# Refining a minibinder against an SgcJ/EcaC family oxidoreductase

The target is an SgcJ/EcaC family oxidoreductase from an Actinomycetes bacterium, possibly a single domain of it. The site spans its N-terminal helix and the neighbouring strands, where small hydrophobic side chains lie among acidic ones.

Target sequence: MTVAEVDAVAQAFHDGVANRDAAGLASLYAENGRFLPAGMEPCEGRTEIQSAMQQLLDMGARSLDVEPLDVREAGDMTIEYGRYTLGIEPEGGEAMTEIGKYVVVHEAQQDGSTKIVLDIFNSNTPAG

The binder has 81 residues and meets this surface with its second and third helices.

Starting binder: SKEEEIERLKEEIKKLREELKELVKEEGLFEEYKEKRKKVNEVSYKLKELGGDADEELSEVIKVSVEYLKKKAAYLKRLAQ

The two are predicted to dock like this:
Amino acid sequence: MTVAEVDAVAQAFHDGVANRDAAGLASLYAENGRFLPAGMEPCEGRTEIQSAMQQLLDMGARSLDVEPLDVREAGDMTIEYGRYTLGIEPEGGEAMTEIGKYVVVHEAQQDGSTKIVLDIFNSNTPAG
Amino acid sequence: SKEEEIERLKEEIKKLREELKELVKEEGLFEEYKEKRKKVNEVSYKLKELGGDADEELSEVIKVSVEYLKKKAAYLKRLAQ
């Protein structure tokens, strides 16, 4: 992937959360992609990922800023490390911000697109 | 034209890169840095949609981002002492 393509995916995450578009967020993943949030069982495939994305949006996720910090090529894969900032506005609760880090693996697909096959992330908050 | 818009977006990336480099020199300008860094993703999306790229410039932005986070961590550690 080019760096512009990596940044474009970061922007697509931002826009997907801002627009509350769980299906759009899930479409960034390969059909058999894995989404690995802290505190949850692994989500495998777009259907489970879309349900997990919808659950995060329903719980109050409203903004997501993604900052790629390292991009490495390995054959058909691009390995990306970065920082995220997640804005959360629960119903009836106080707005809060979660800052964390992620590793994402992008893989070239047979159709010429690039999709996420692995996505793991967790909060930087030391005491939970 | 498409080609003119690609060049405009690349120039915007170059300007953002230089602004980020300047912000990294100053301690405590975290929100200003964050605003400019978010803009890079927006411009990159538009550039990619037009089939353009700016890999040299954007790779430098990534290096600036790493330097920024190291300086921010050091700054916050000093404040906690």

Every structure and binding outcome here is a prediction from a modelled interface, not a measurement. Each candidate is compared with its parent sequence, the best design so far. Residues belong to the binder unless marked as the target's.

## 1. p.Lys38His, p.Asp55Trp and p.Ile62Tyr

On helix 2, Lys38 forms a salt bridge with target Asp65. On helix 3, Asp55 touches target Thr2 and Val3, hydrogen-bonding to the valine's backbone, while Ile62 rests against target Leu69.

Computed binding goes down sharply, and no reliable complex emerges. The aromatic rings may be too bulky, or the original polar contacts may be missed.

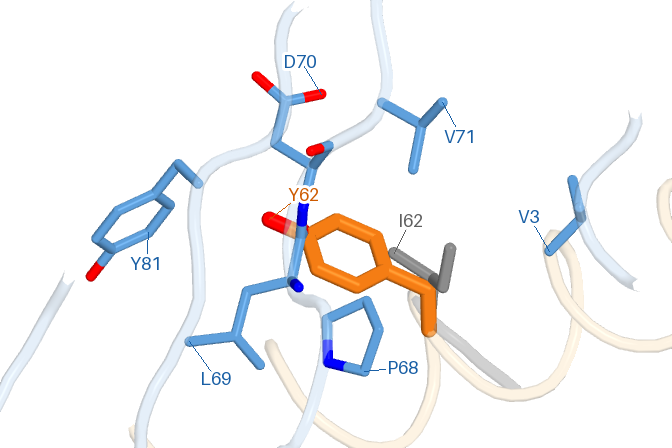
Mutation p.Ile62Tyr is overlaid on the parent's pose, with the old side chain gray, the new one orange and target residues, including Val3, Leu69 and Val71, blue. The close-ups each come from a single predicted structure, whose polar contacts are dashed; only those that persist from model to model count as bonds in the text.

## 2. p.Leu58Ile and p.Ile62Glu

Both positions lie on helix 3, where Leu58 covers target Val3 and Ala4, and Ile62 meets target Leu69.

This candidate underperforms badly in silico, leaving its placement uncertain. Burying a carboxylate on a hydrophobic patch flanked by acids is a plausible cost, although the altered branching at position 58 could also contribute.

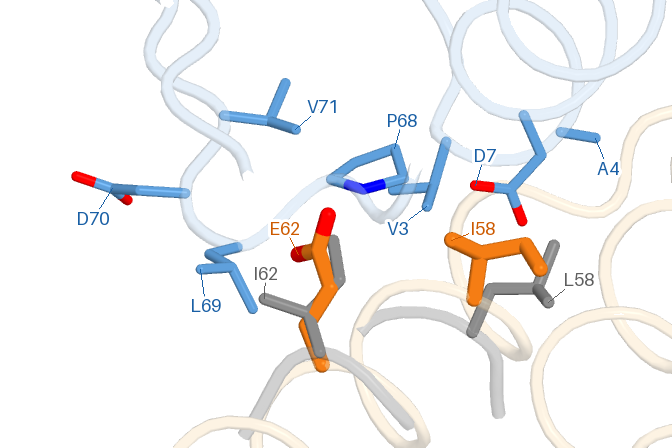
Mutations p.Leu58Ile and p.Ile62Glu are superimposed on the parent's pose near target Val3, Ala4 and Leu69.

## 3. p.Arg37Phe, p.Glu42Asp and p.Ile62Met

Arg37, on helix 2, pairs its charge with target Glu67. Glu42 touches target Gln11 and hydrogen-bonds to it through the binder's backbone, and Ile62 contacts target Leu69.

Predicted affinity decreases greatly, with no dependable structure to inspect. Phenylalanine cannot make arginine's polar interactions, which may matter more than the two milder substitutions.

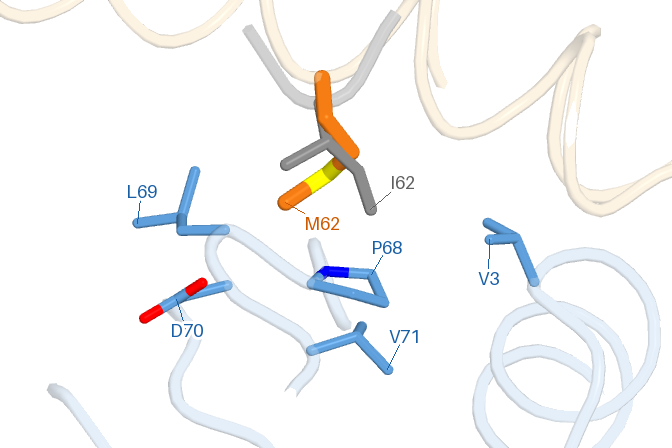
An overlay on the parent's pose shows p.Ile62Met beside target Val3, Leu69 and Val71.

## 4. p.Ser59Tyr and p.Lys72His

Along helix 3, Ser59 only grazes target Val3, and Lys72 sits near another positive charge, target Arg83.

The predicted effect is strongly negative, and the binding geometry is unresolved. Easing charge repulsion ought to help, so the large tyrosine may lack room, but neither mutation is tested alone.

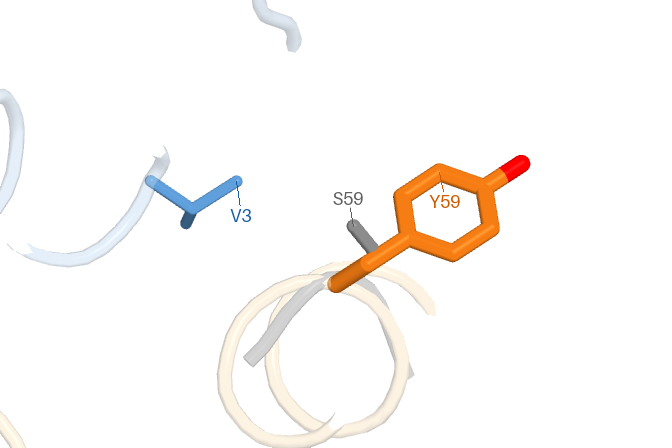
Mutation p.Ser59Tyr is placed on the parent's pose next to target Val3.

## 5. p.Lys48Ile and p.Leu69Gly

Lys48, on helix 2, lies against target Glu5 and Ala8. The binder's Leu69, on helix 3, touches the target's Leu69 and Arg83.

The candidate outperforms the parent sequence in silico, and both mutations are carried forward. Ile48 keeps the lysine's partners and adds target Ala4, while Gly69 scarcely reaches target Arg83. Elsewhere, Ile62 gains packing against target Val3 as Asp55 loses it, and Lys72 is no longer close to target Arg83.

A compact hydrophobic side chain probably suits the alanine face of the target helix. Reduced charge repulsion may help too, so the credit cannot be assigned to either mutation.

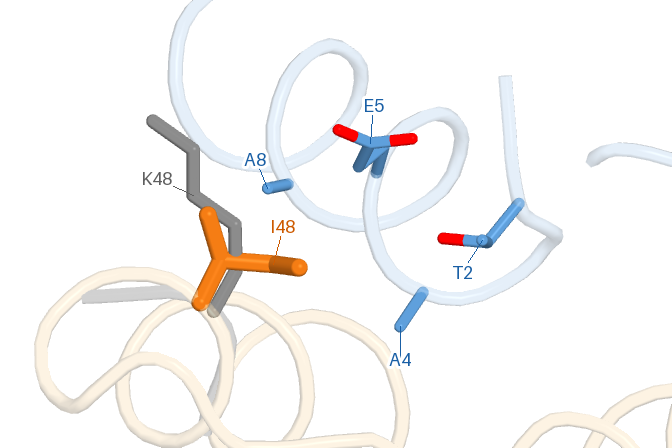
Mutation p.Lys48Ile is shown with target Ala4, Glu5 and Ala8.

## 6. p.Lys34Leu, p.Glu42Lys and p.Asp55Glu

Lys34, on helix 2, brushes target Asp65, and the backbone of Glu42 hydrogen-bonds to target Gln11. Asp55 touches target Thr2 and hydrogen-bonds to the backbone of target Val3.

Predicted affinity increases, making this the new parent sequence. Both hydrogen bonds persist, with Glu55 now also packed against target Val3 and Lys42 against target Gln11. Leu34 only skims target Glu67 and Thr85. Meanwhile, target Glu67 loses its salt bridge to Arg37 and its contacts with Ser65.

Glutamate's extra reach may fit the start of the target helix better, and lysine at 42 may complement the acidic surface, though their contributions are not separated.

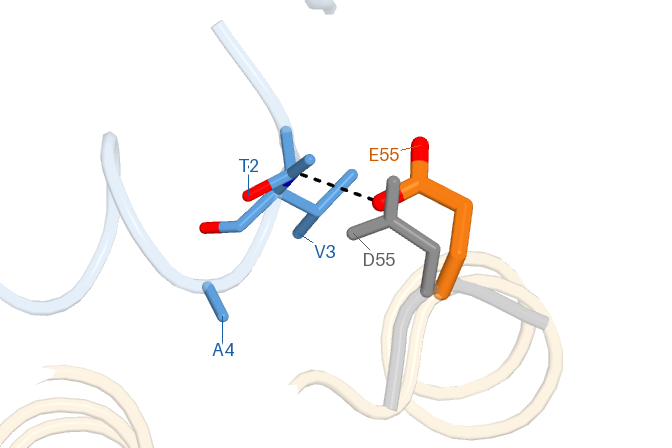
Mutation p.Asp55Glu appears beside target Thr2, Val3 and Ala4.

## 7. p.Arg37Lys, p.Asn41Arg and p.Glu55Gln

Arg37 leans on target Glu67. Asn41, on helix 2, touches target Gln11 and hydrogen-bonds to the backbone of target Val66, while Glu55 holds target Thr2 and Val3.

The result is far inferior by the score and yields no trustworthy pose. Arginine is probably too long to reproduce asparagine's backbone bond, though the other changes could also hurt.

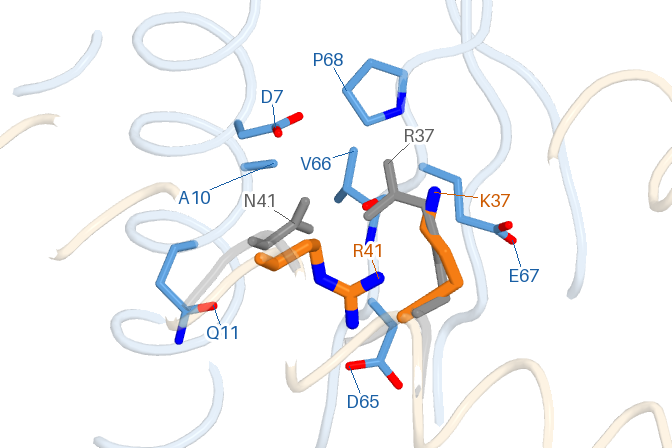
Mutations p.Asn41Arg and p.Arg37Lys are overlaid on the parent's pose near target Gln11, Val66 and Glu67.

## 8. p.Tyr45Asn, p.Ile62Trp and p.Ser65Asp

Tyr45, on helix 2, covers target Ala8 and Gln11. Ile62 spans target Val3 and Leu69, and the backbone of Ser65 hydrogen-bonds to target Arg83.

Computed binding goes down steeply, and new contacts cannot be assigned. Likely costs include losing tyrosine's broad surface, crowding position 62 and bringing an acid near target Glu67.

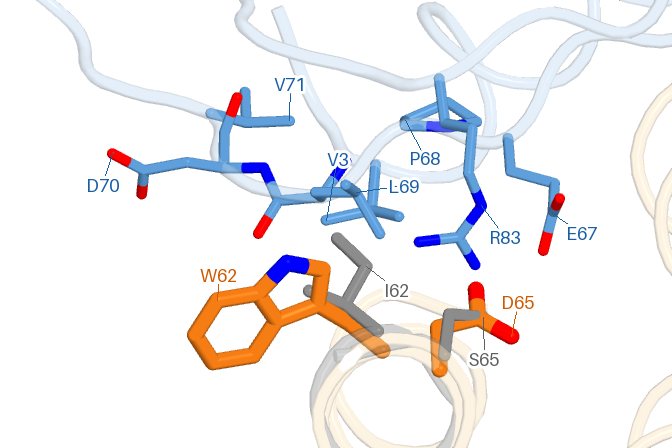
On the parent's pose, p.Ile62Trp and p.Ser65Asp are drawn with target Val3, Glu67, Leu69 and Arg83.

## 9. p.Arg37Asn, p.Ile62His and p.Gly69Gln

Arg37 contacts target Glu67, Ile62 sits against target Val3 and Leu69, and Gly69 lies at the fringe of target Arg83.

A large decrease in predicted affinity follows, without a credible docking arrangement. Polar histidine may be a poor partner for the hydrophobic patch, and asparagine lacks arginine's reach and charge.

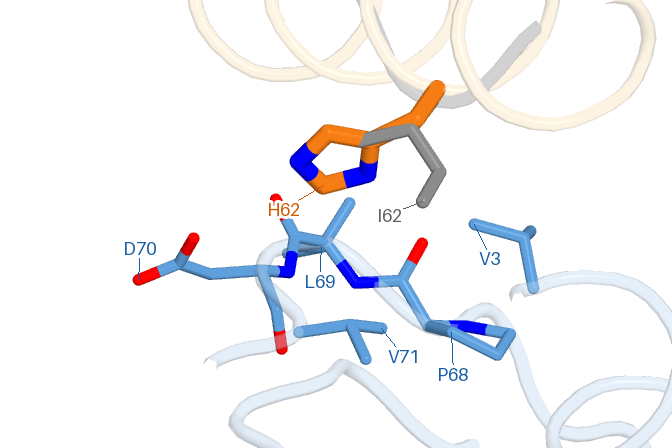
Mutation p.Ile62His is superimposed on the parent's pose beside target Val3, Leu69 and Val71.

## 10. p.Lys38Tyr, p.Tyr45Trp and p.Glu55Thr

Lys38 rests on target Asp65, and Tyr45 on target Ala8 and Gln11. Glu55 engages target Thr2 and Val3, including the valine's backbone.

The candidate underperforms by a wide margin in silico, and its interface is uncertain. Threonine may be too short for the backbone hydrogen bond, while the new rings could crowd helix 2 against the target.

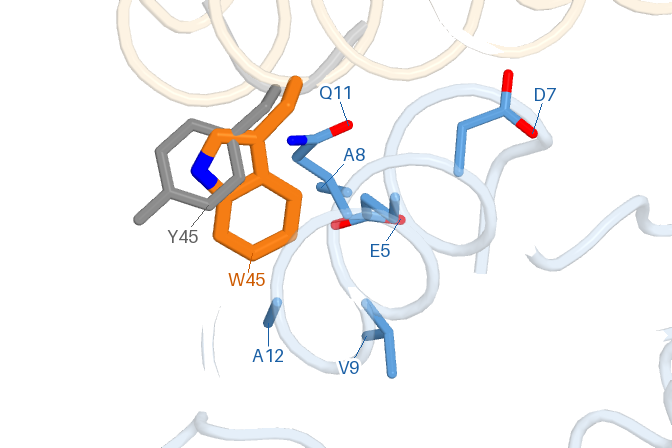
An overlay on the parent's pose shows p.Tyr45Trp with target Ala8, Gln11 and Ala12.

## 11. p.Leu34Gln and p.Arg37Lys

Leu34 makes glancing contact with target Glu67 and Thr85, and Arg37 lies along that same glutamate.

The predicted effect is heavily negative, with no well-defined complex. Lysine preserves the charge, so arginine's longer reach and flat guanidinium group may be what counts. A cost from the glutamine cannot be excluded.

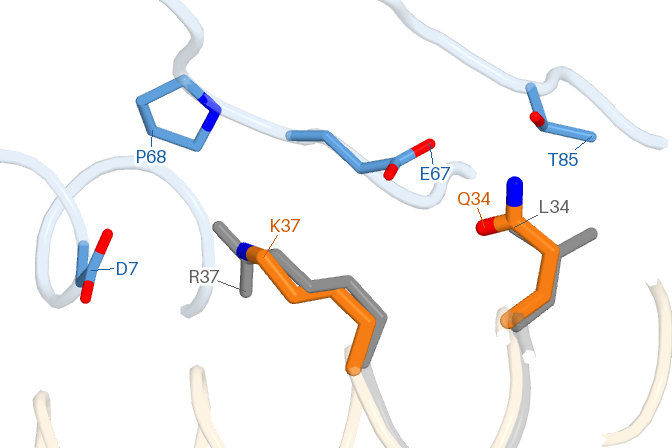
Mutations p.Arg37Lys and p.Leu34Gln are placed on the parent's pose near target Glu67, Pro68 and Thr85.

## 12. p.Ile48Arg, p.Glu55Asp and p.Ser65Asp

Ile48 covers target Ala4, Glu5 and Ala8, and Glu55 meets target Thr2 and Val3. Ser65 bonds through its backbone to target Arg83.

Predicted affinity decreases markedly, and the binder cannot be placed reliably. Aspartate at 55 is compatible with the starting complex, so suspicion falls more on arginine over the alanine face or the acid at 65.

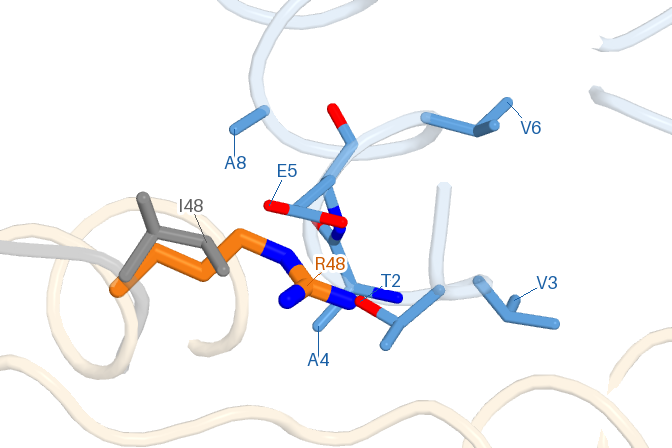
Mutation p.Ile48Arg is overlaid on the parent's pose against target Ala4, Glu5 and Ala8.

## 13. p.Tyr33Phe and p.Leu34Phe

Tyr33, on helix 2, hydrogen-bonds to target Glu67, while Leu34 lightly touches target Glu67 and Thr85.

Computed binding is essentially unchanged, so the parent sequence stays. Phe33 loses the hydrogen bond and just reaches target Leu69, whereas Phe34 settles against target Glu67, Leu69 and Arg83. Glu31 gains a salt bridge to target Arg83, and Arg37 touches target Pro68 and hydrogen-bonds to its backbone. However, the binder's Ile62 and Val66 both lose their packing against target Leu69. The gains and losses appear to cancel.

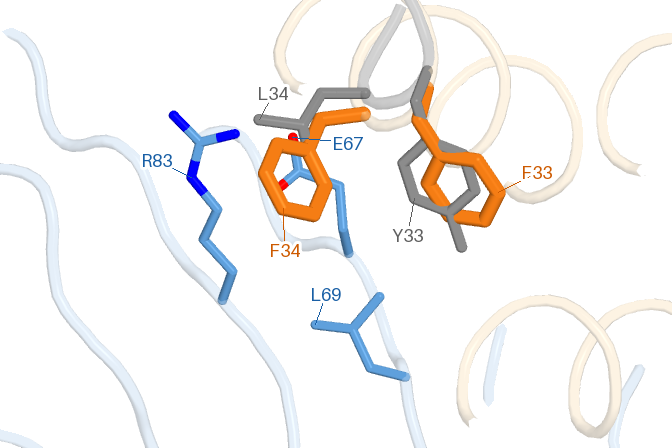
Mutations p.Leu34Phe and p.Tyr33Phe appear with target Glu67, Leu69 and Arg83, with the parent laid onto the new pose.

## 14. p.Arg37Lys, p.Lys42His and p.Ser65Tyr

Arg37 touches target Glu67, and Lys42 target Gln11. The backbones of Lys42 and Ser65 hydrogen-bond to target Gln11 and Arg83, respectively.

By the score, this candidate is greatly inferior, and its pose is doubtful. Backbone bonds need no particular side chain, so losing arginine or crowding position 65 seems a likelier cause.

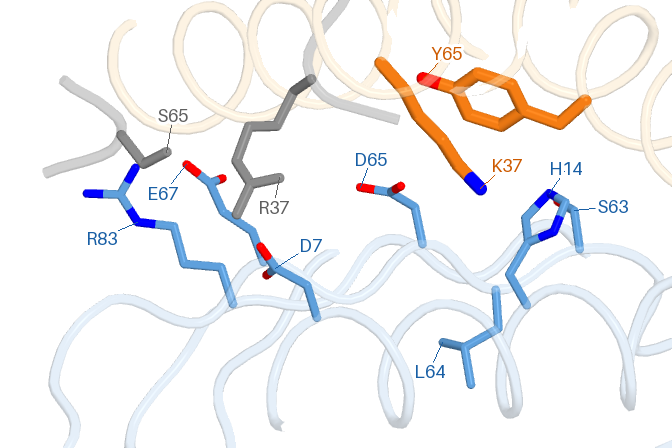
Mutations p.Arg37Lys and p.Ser65Tyr are shown with target Asp65, Glu67 and Arg83.

## 15. p.Tyr33Asn, p.Leu34Tyr and p.Asn41Glu

Tyr33 hydrogen-bonds to target Glu67, which Leu34 grazes along with target Thr85. Asn41 links target Gln11 and the backbone of target Val66.

Computed binding goes down a long way, leaving no convincing structure. Because candidate 13 tolerates changes at 33 and 34, albeit different ones, Glu41 is the leading suspect. It brings negative charge to an acidic surface and lacks asparagine's hydrogen-bond donor.

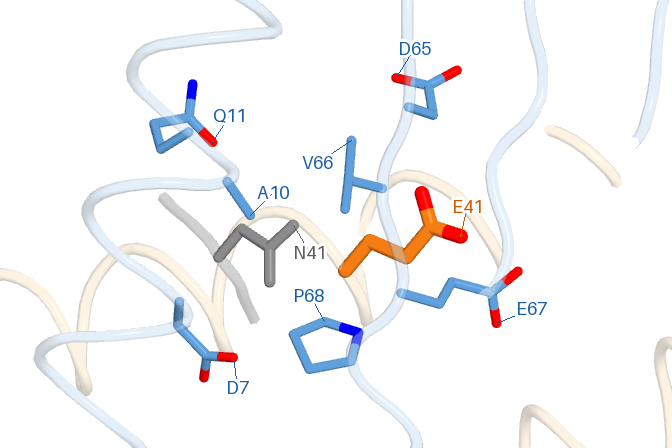
On the parent's pose, p.Asn41Glu is drawn among target Asp7, Gln11, Val66 and Glu67.

## 16. p.Asn41Arg and p.Ile48Arg

Asn41 sits between target Gln11 and Val66, and Ile48 lies over target Ala4, Glu5 and Ala8.

The pair underperforms severely in silico, with no secure binding mode. Positive charge might seem to suit an acidic target, but these close-fitting positions probably need shorter side chains.

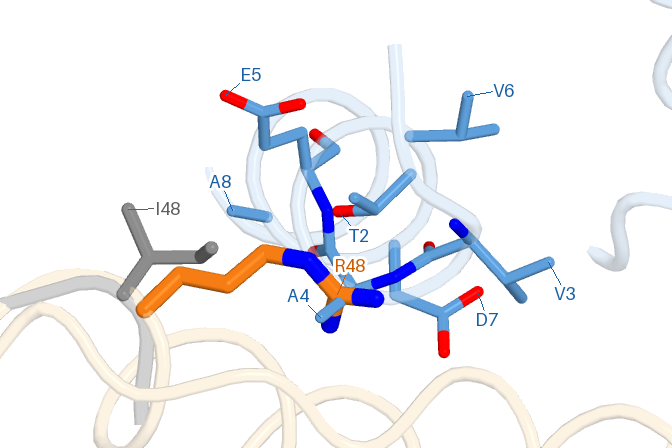
Mutation p.Ile48Arg is superimposed on the parent's pose near target Ala4, Glu5, Asp7 and Ala8.

## 17. p.Val40Ile and p.Leu58Phe

Val40, on helix 2, has marginal contact with target Asp7, while Leu58 nestles against target Val3 and Ala4.

The predicted effect is large and negative, and the arrangement of the chains is unclear. Both mutations stay hydrophobic but add volume, suggesting there is little spare room here.

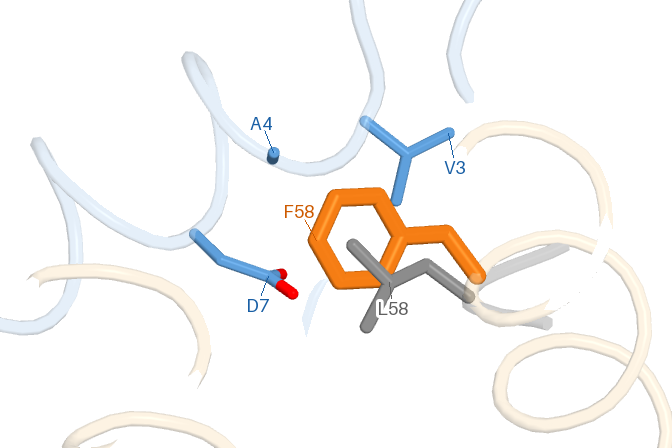
An overlay on the parent's pose shows p.Leu58Phe beside target Val3, Ala4 and Asp7.

## 18. p.Arg37Glu, p.Leu58Tyr and p.Ser65Lys

Arg37 rests against target Glu67, and Leu58 against target Val3 and Ala4. The backbone of Ser65 bonds to target Arg83.

Predicted affinity decreases drastically, without a reliable model of the contacts. Glu37 could repel target Glu67, Lys65 could repel target Arg83, and tyrosine may overfill position 58.

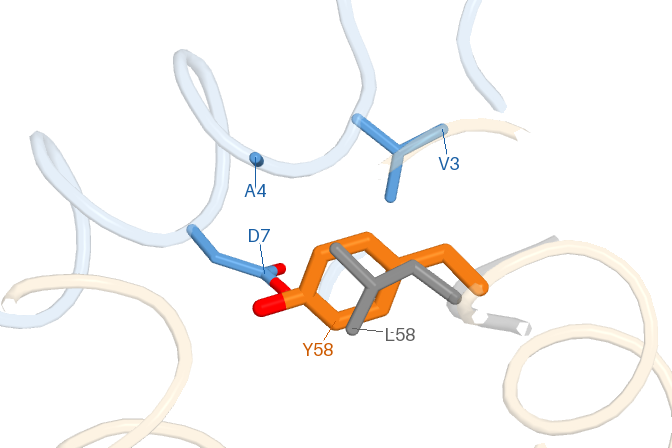
Mutation p.Leu58Tyr is placed on the parent's pose with target Val3, Ala4 and Asp7.

## The resulting design

Candidate 6 is the best overall, with predicted affinity far above that of the starting binder. It carries p.Lys34Leu, p.Glu42Lys, p.Lys48Ile, p.Asp55Glu and p.Leu69Gly, and its interface is modelled with confidence.

Final binder: SKEEEIERLKEEIKKLREELKELVKEEGLFEEYLEKRKKVNKVSYKLIELGGDAEEELSEVIKVSVEYGKKKAAYLKRLAQ

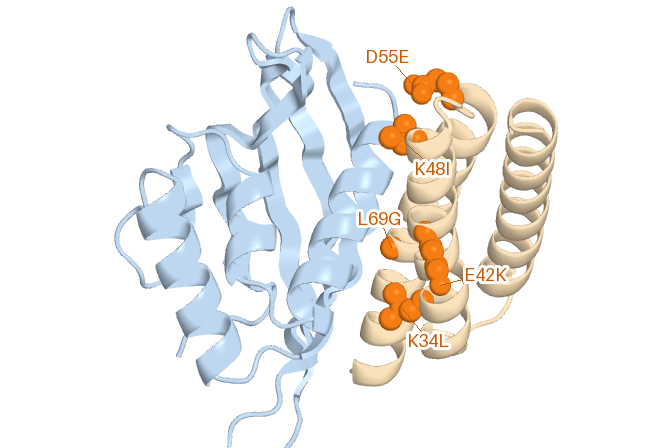
The whole final complex shows the target in pale blue and the binder in pale orange, with side chains that differ from the start as orange spheres.

## What this target wants from a binder

The predictions favor compact aliphatic side chains on the hydrophobic patches: Ile48 over target Ala4 and Ala8, Leu58 against target Val3 and Ala4, and Ile62 between target Val3 and Leu69. The binder's Val66 adds packing on that leucine, and Tyr45 covers target Ala8 and Gln11.

Around this core, they favor polar groups of suitable length. Asn41 and Glu55 reach the backbones of target Val66 and Val3, Ser44 hydrogen-bonds to target Asp7, and Arg37 lies along target Glu67. Lys38 and Lys42 meet target Asp65 and Gln11, while small Ser65 offers its backbone to target Arg83. Positions 33 and 34 accept a pair of phenylalanines, and position 69 can do without a side chain.

Candidates with aromatic rings at 58 or 62, polar residues at 62, charged residues at 41, arginine at 48, larger residues at 65 or any replacement of Arg37 all fare poorly in silico. These are the changes to avoid, with the caution that each is seen only alongside other mutations.